The binder, a nanobody, was modelled over a helical surface of an HPt domain-containing protein from Paracoccaceae. This surface mixes exposed hydrophobic side chains with many acidic ones and a few basic ones. All structures and outcomes here were computed, and none was measured in an assay.

Target: MIRQPFNDISPDEADADLSQALGLAQAMFVELIVERIMAFEAYRKLASLSDQPQLEMAKIADIAHKISGVGATLGFGKAGALAAELDRAISDNPARLANPDYLKQVVDPRLEALLDELESLLDA

Starting binder: QVQLQESGGGLVQPGGSLRLSCAASGDVDSIVGMGWYRQSPGKQRELVATITARGRTFHVYSVKGRFTISRENAKNAWYLQMNSLKPEDTGVYYCHARSVSGSESWGQGTQVTVSS

Structure prediction before any mutation:
Amino acid sequence: MIRQPFNDISPDEADADLSQALGLAQAMFVELIVERIMAFEAYRKLASLSDQPQLEMAKIADIAHKISGVGATLGFGKAGALAAELDRAISDNPARLANPDYLKQVVDPRLEALLDELESLLDA
Amino acid sequence: QVQLQESGGGLVQPGGSLRLSCAASGDVDSIVGMGWYRQSPGKQRELVATITARGRTFHVYSVKGRFTISRENAKNAWYLQMNSLKPEDTGVYYCHARSVSGSESWGQGTQVTVSS
């Protein structure tokens, strides 16, 4: 993984190093976002094929929990808030996960909203 | 199981273009994500471009505007159009797929060499 940029340097070196550091940080950030999106998509597809989607939903909640835990710190306040809503919809309602209407009407719209936000961050 | 085969690499002068192709076979319906990675000499493999299951494309900053990932679902194939190639683009390019199980499949790699 690419590491964080260094401390103070001369003005000309700072411009070049800052541009390179921003490019490297963006690459790391993008890989994390892409990995999260793909994991969400994989677990949602597995849940749709499963008689017991609770396991796949727990994985989705775990991913969402991790995003919510670091979202505000890393400048992703909206993604963090959406991830917290998704996490709570799953984690606070384990008995409802067996109900397909709950998954369709409550969980899926929250997952879609988070995916929309994560994908928009890739464009930034 | 998903098998991936790359093609289209080669030697090209700076400013030139190449088009890489990746053909998938096997359990192709399980694929939820696809992309291209590269490995330059002495460095770790890094993401170049990806397509999500919802069809969103992404390209890393260093290739944005020069490379374009695309897919052709009818052929279970995806492509990397590489324009305005630079010497720093030199490396082995791997196609990549992620399945619903979370497993990842990789091609054997195709060499791209950009030499002035």
């Amino acid at each position: 993984m690419i590491r964080q940029p260094f401390n103070d340097i001369s003005p000309d070196e700072a411009d070049a190093d800052l541009s390179q550091a921003l490019g490297l940080a963006q690459a790391m950030f993008v890989e994390l976002i892409v990995e999260r999106i793909m994991a969400f998509e994989a677990y949602r597809k597995l849940a749709s094929l499963s008689d017991q989607p609770q396991l796949e939903m727990a994985k989705i909640a775990d991913i969402a929990h991790k995003i919510s835990g670091v979202g505000a710190t890393l400048g992703f306040g909206k993604a963090g808030a959406l991830a917290a809503e998704l996490d709570r919809a799953i984690s606070d309602n384990p008995a409802r996960l067996a109900n397909p209407d709950y998954l369709k009407q409550v969980v899926d719209p929250r997952l879609e909203a988070l995916l929309d936000e994560l994908e928009s961050l890739l464009d930034a | 199981q998903v098998q991936l085969q790359e093609s289209g690499g080669g030697l090209v002068q700076p400013g030139g273009s190449l088009r890489l192709s990746c053909a998938a076979s096997g359990d192709v319906d399980s694929i939820v994500g696809m992309g291209w990675y590269r490995q330059s000499p002495g460095k770790q493999r890094e993401l170049v471009a990806t397509i999500t299951a919802r069809g969103r494309t992404f390209h890393v900053y260093s290739v944005k505007g020069r490379f374009t990932i695309s897919r052709e679902n009818a052929k279970n194939a995806w492509y990397l159009q590489m324009n305005s190639l630079k010497p720093e683009d030199t490396g082995v390019y791997y196609c990549h797929a992620r399945s619903v199980s979370g497993s990842e499949s990789w091609g054997q790699g195709t060499q791209v060499t950009v030499s002035s």

Residues are numbered sequentially along each chain, without an antibody numbering scheme. Every change was made in the binder, on the best design so far, called the parent.

## Mutant 1

Ile51 in CDR2, which only grazed target Met38, was changed to Val. Against the parent, predicted binding was judged equivalent, and the change was not kept. Valine grazed the same residue, suggesting that the lost methyl group contributed little.

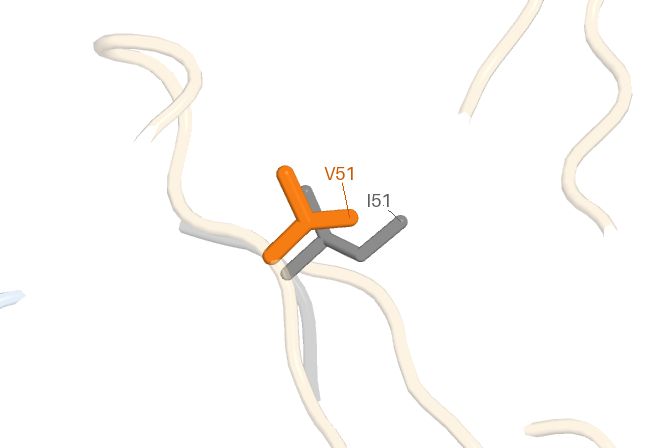
Ile51 to Val, with no target residue near enough to draw; close-ups show old side chains in gray, new ones in orange and target residues in blue. Here and below, any dashes link polar atoms that lie close in one sampled model; the description keeps to bonds found in a majority of the models.

## Mutant 2

Asp29 (CDR1) was changed to Tyr and Arg54 (CDR2) to Lys. Asp29 had made a backbone hydrogen bond to target Lys45, while Arg54 had formed salt bridges with target Glu112, Asp116 and Glu119 and lain against Leu115. Relative to the parent, predicted binding was far weaker. No reliable pose emerged. Lysine may span the acidic cluster less well than arginine, but Tyr29 could equally have been responsible.

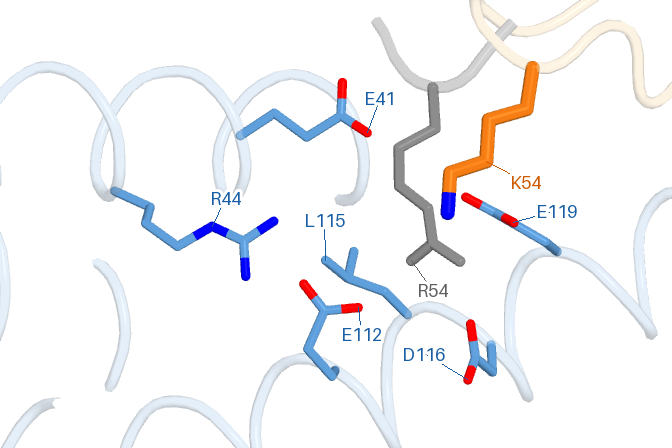
Arg54 to Lys, with target Glu112, Leu115, Asp116 and Glu119.

## Mutant 3

Arg98 in CDR3, which paired with target Glu35 and rested on Met38, was changed to Tyr. Modelled binding was found to be superior, and this mutant became the parent. Tyrosine covered target Met38, Ala39 and Ala42, a nonpolar patch that probably rewarded a ring more than the lost salt bridge. Binder Lys64 also replaced Arg56 as the partner of target Asp123.

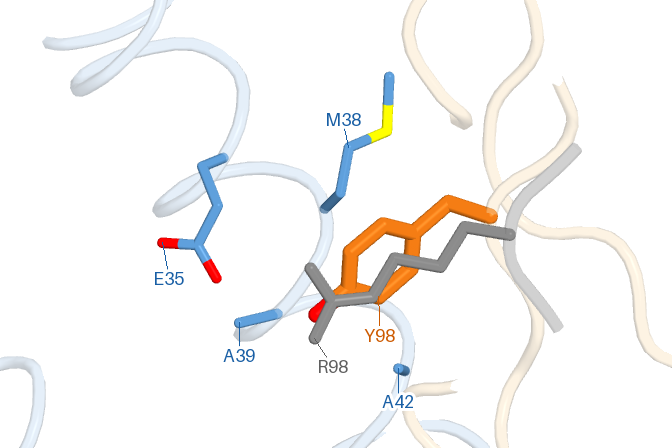
Arg98 to Tyr, with target Glu35, Met38, Ala39 and Ala42.

## Mutant 4

In CDR3, Tyr98 was changed to Met and Val100 to Leu. The ring had covered the target's Met38 patch, and the valine had met target Lys45 and Leu46. The pair greatly hindered predicted binding. Leu100 added target Ala42, but Met98 retained only Met38. Losing the ring's broad face was a plausible, though not isolated, cause.

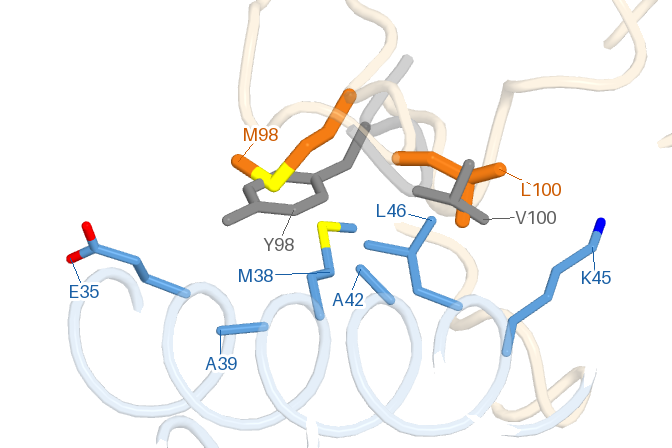
Tyr98 to Met and Val100 to Leu, with target Met38, Ala39, Ala42, Lys45 and Leu46.

## Mutant 5

Arg54 was changed to Asn and Arg56 to Leu. In CDR2, the first had bridged the target's acidic cluster, despite lying near target Arg44, and the second had rested on Glu119. With both changes in place, computed binding fell steeply. The binder could not be placed with confidence, perhaps because two positive charges had been removed opposite an acidic surface.

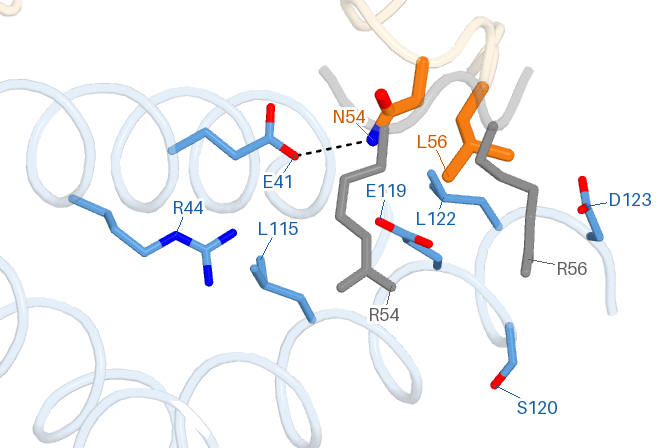
Arg54 to Asn and Arg56 to Leu, with target Arg44, Leu115, Glu119 and Asp123.

## Mutant 6

Gly33 (CDR1), which skimmed target Met38, and Arg56, which lay against target Glu119, were both changed to Tyr. Predicted binding was judged far worse than the parent's. No dependable pose was obtained. A ring may not have fitted in the glycine's place, although the two changes were not separated.

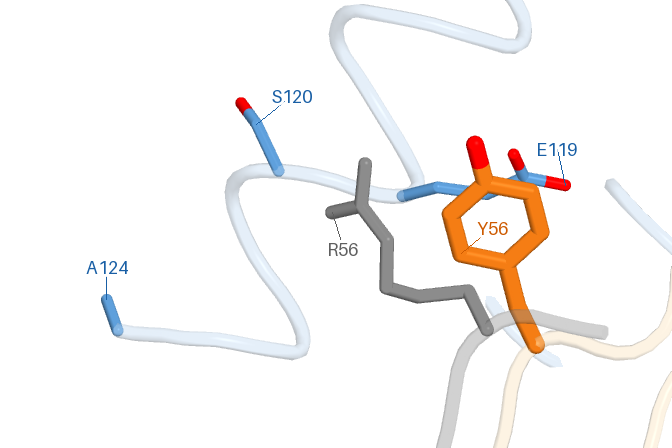
Arg56 to Tyr, with target Glu119, Ser120 and Ala124.

## Mutant 7

Arg54, at the target's acidic cluster, was changed to Tyr, and Phe58 (CDR2), against target Val30 and Leu122, to Leu. Compared with the parent, predicted binding was about equivalent, so neither change was kept. The pose shifted: Tyr54 met target Glu41, Arg44 and Lys45, and Leu58 met Val34, Ile37 and Glu119. New packing, including that of binder framework Leu47, apparently offset the lost salt bridges.

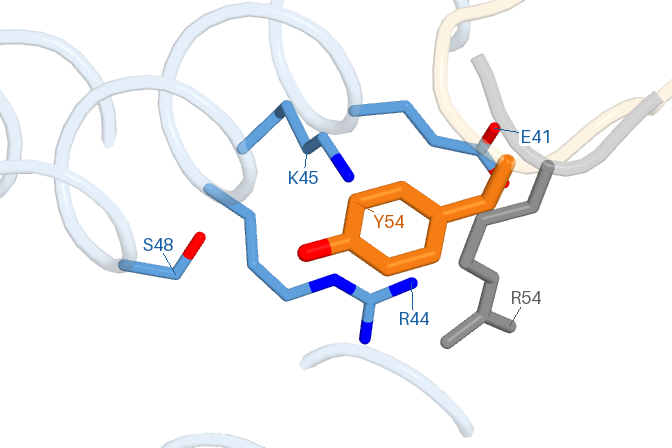
Arg54 to Tyr, with the old binder laid onto the new pose, beside target Glu41, Arg44, Lys45 and Ser48.

## Mutant 8

Gly33 was changed to Ala and Ser99 (CDR3) to Tyr; they had lightly touched target Met38 and Ala42, respectively. Modelled binding proved inferior to the parent's. Ala33 pressed against Met38, while Tyr99 remained peripheral. The binder moved, and its Arg54 lost target Leu115 and Glu119, so even a methyl group at position 33 may have disturbed the fit.

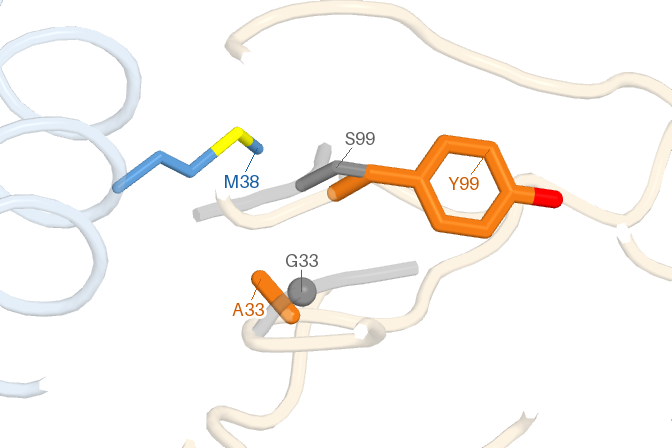
Gly33 to Ala and Ser99 to Tyr, with target Met38.

## Mutant 9

Val32 in CDR1, which sat against target Glu41 and Ala42, was changed to Arg. For this binder, the change severely hindered predicted binding. No trustworthy pose remained. A long, charged side chain probably suited this close fit poorly, particularly with target Lys45 nearby.

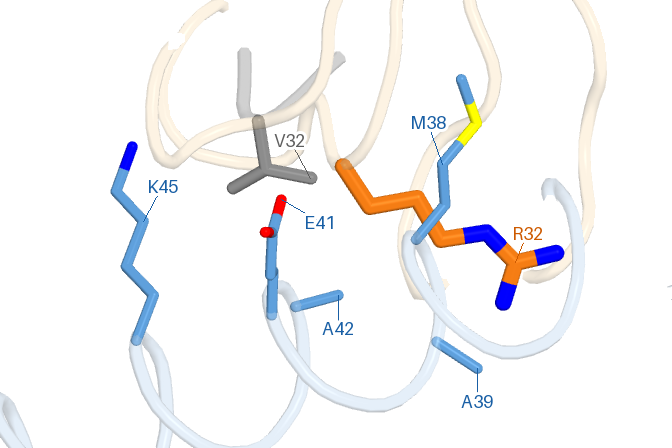
Val32 to Arg, with target Glu41, Ala42 and Lys45.

## Mutant 10

Arg54, the partner of target Glu112, Asp116 and Glu119, was changed to Trp. With tryptophan in place, expected binding dropped sharply, and the pose became uncertain. The indole could not form salt bridges and, presumably, found no compensating arrangement like that of mutant 7.

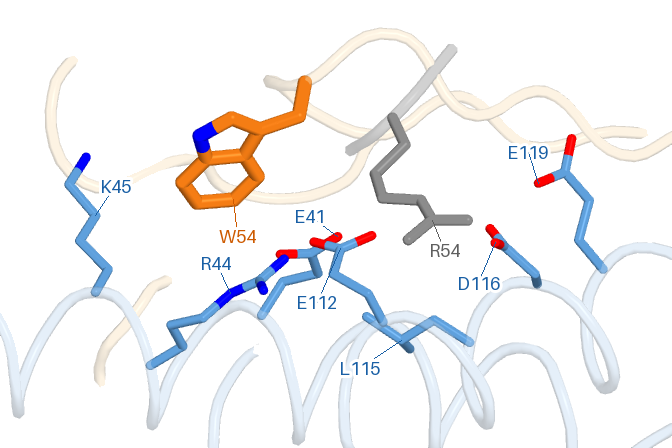
Arg54 to Trp, with target Glu112, Leu115, Asp116 and Glu119.

## Mutant 11

Gly33, beside target Met38, and Arg56, against target Glu119, were both changed to Val. Predicted binding was judged much worse than the parent's. No placement was convincing. Crowding at position 33 would fit mutants 6 and 8 too, but each carried another change.

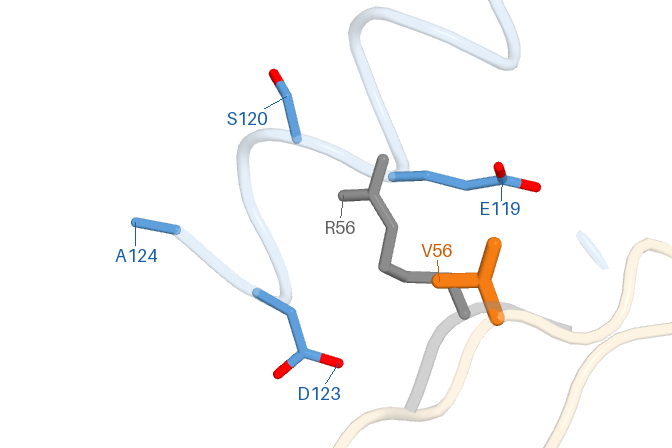
Arg56 to Val, with target Glu119, Ser120, Asp123 and Ala124.

## Mutant 12

Ala53 in CDR2, which rested on target Glu41, was changed to Arg. Relative to the parent, computed binding was equivalent, and alanine was retained. Arginine formed a salt bridge with Glu41 but approached target Arg44, so attraction and repulsion may have cancelled.

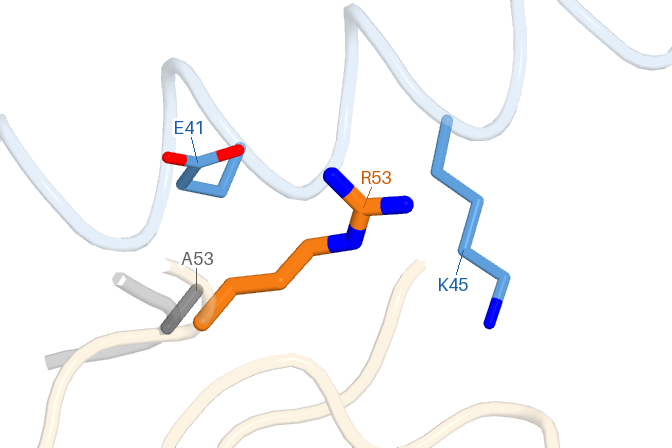
Ala53 to Arg, with target Glu41 and Lys45.

## Mutant 13

Tyr98, which covered target Met38, Ala39 and Ala42, was changed to Gln. Modelled binding was found to be inferior. Glutamine only brushed Met38, supporting the inference that this patch favored a broad, largely nonpolar side chain.

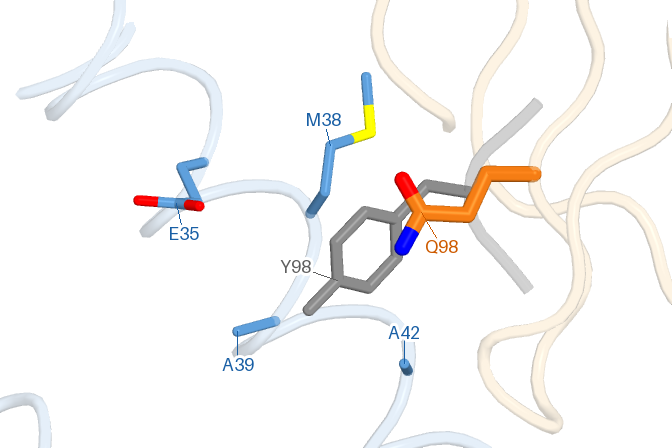
Tyr98 to Gln, with target Glu35, Met38, Ala39 and Ala42.

## Mutant 14

Ser30 (CDR1), which grazed target Lys45, was changed to Tyr, and Tyr98, over the target's Met38 patch, to Gln. Together they hindered predicted binding. In a shifted pose, Tyr30 just reached target Leu49 and Gln98 kept only Met38. The peripheral ring apparently could not replace the one removed.

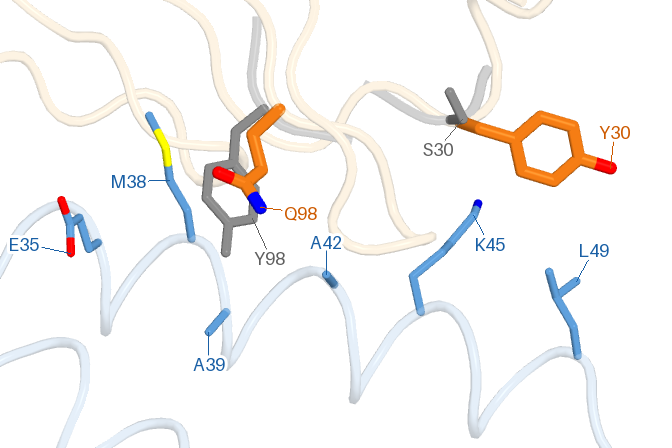
Ser30 to Tyr and Tyr98 to Gln, with target Met38, Ala42, Lys45 and Leu49.

## Mutant 15

Thr57 (CDR2), which skimmed target Ala124, was changed to Ala, and Glu104 (CDR3), which had no persistent target contact, to His. With these changes, predicted binding rose, and both entered the parent. Neither new residue steadily touched the target, although binder Arg56 took back target Asp123 from Lys64. The contacts did not explain the gain; removing a negative charge may have helped against an acidic target.

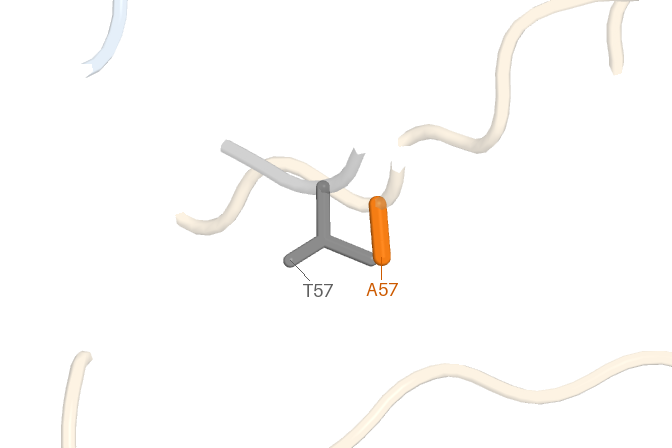
Thr57 to Ala, with no target residue near enough to draw.

## Mutant 16

Ala57, clear of the target, was changed back to Thr, and Tyr98, now against target Met38 and Ala39, to Lys. Predicted binding was judged worse than the new parent's. Thr57 grazed target Asp123, and Lys98 kept only Met38. Reduced coverage of the patch was a likely cause, but the reversion may have contributed.

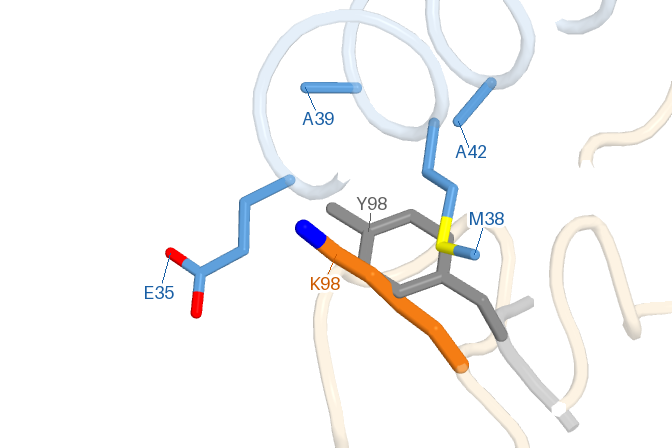
Tyr98 to Lys, with target Glu35, Met38, Ala39 and Ala42.

## Mutant 17

Val32, against target Glu41, Ala42 and Lys45, and Tyr98, against target Met38 and Ala39, were both changed to Glu. Compared with the parent, computed binding was far weaker. No credible pose was found. The carboxylates replaced nonpolar packing and may have been repelled by target Glu35 and Glu41.

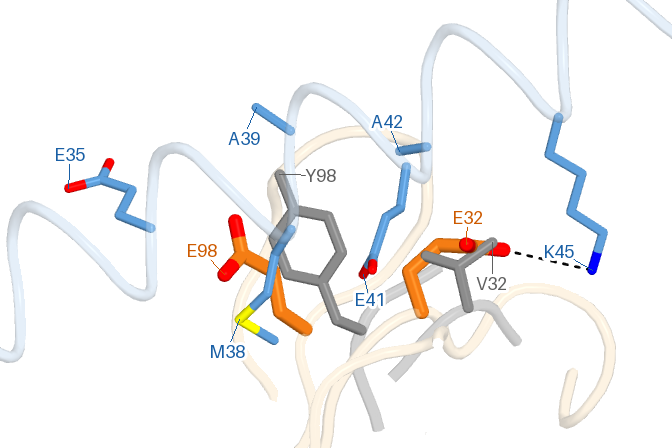
Val32 to Glu and Tyr98 to Glu, with target Glu35, Met38, Glu41 and Ala42.

## Mutant 18

Arg56, which formed salt bridges with target Glu119 and Asp123, was changed to Phe, and Ser99, which brushed target Ala42, to Leu. Modelled binding was found to be superior, and both changes were kept. Phe56 lay across target Glu119, Leu122 and Asp123, while Leu99 stayed marginal. The ring's packing plausibly outweighed the lost charge, though it was not tested alone. Position 56 may therefore not have caused the losses in mutants 5, 6 and 11.

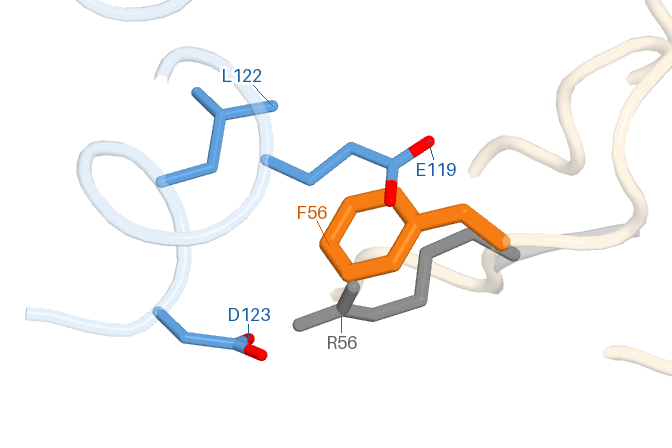
Arg56 to Phe, with target Glu119, Leu122 and Asp123.

## The final design and the target's preferences

Mutant 18 was the best design overall, with a confidently modelled interface and predicted binding far better than at the start. It carried Arg56 to Phe, Thr57 to Ala, Arg98 to Tyr, Ser99 to Leu and Glu104 to His.

Final binder: QVQLQESGGGLVQPGGSLRLSCAASGDVDSIVGMGWYRQSPGKQRELVATITARGFAFHVYSVKGRFTISRENAKNAWYLQMNSLKPEDTGVYYCHAYLVSGSHSWGQGTQVTVSS

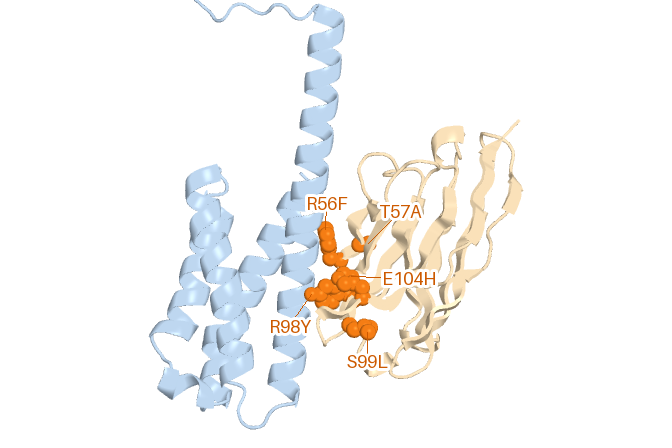
The final complex, with the target in pale blue, the binder in pale orange and side chains differing from the start as orange spheres.

The predictions favored arginine at binder position 54, facing target Glu112, Asp116 and Glu119; its replacement was tolerated only with Leu58 and a shifted pose. Elsewhere they mostly favored packing: tyrosine at 98 over target Met38, compact Val32 against Ala42 and, less certainly, phenylalanine at 56 beside Phe58 near target Leu122. Binder Thr50, Thr52 and Val100 completed the packing against target Val34, Ile37 and Leu46, respectively.

The predictions argued against charged residues at binder positions 32 and 98, against giving up the ring at 98 and, from paired changes only, against enlarging Gly33. An added salt bridge near a like charge, as at position 53, brought no predicted gain.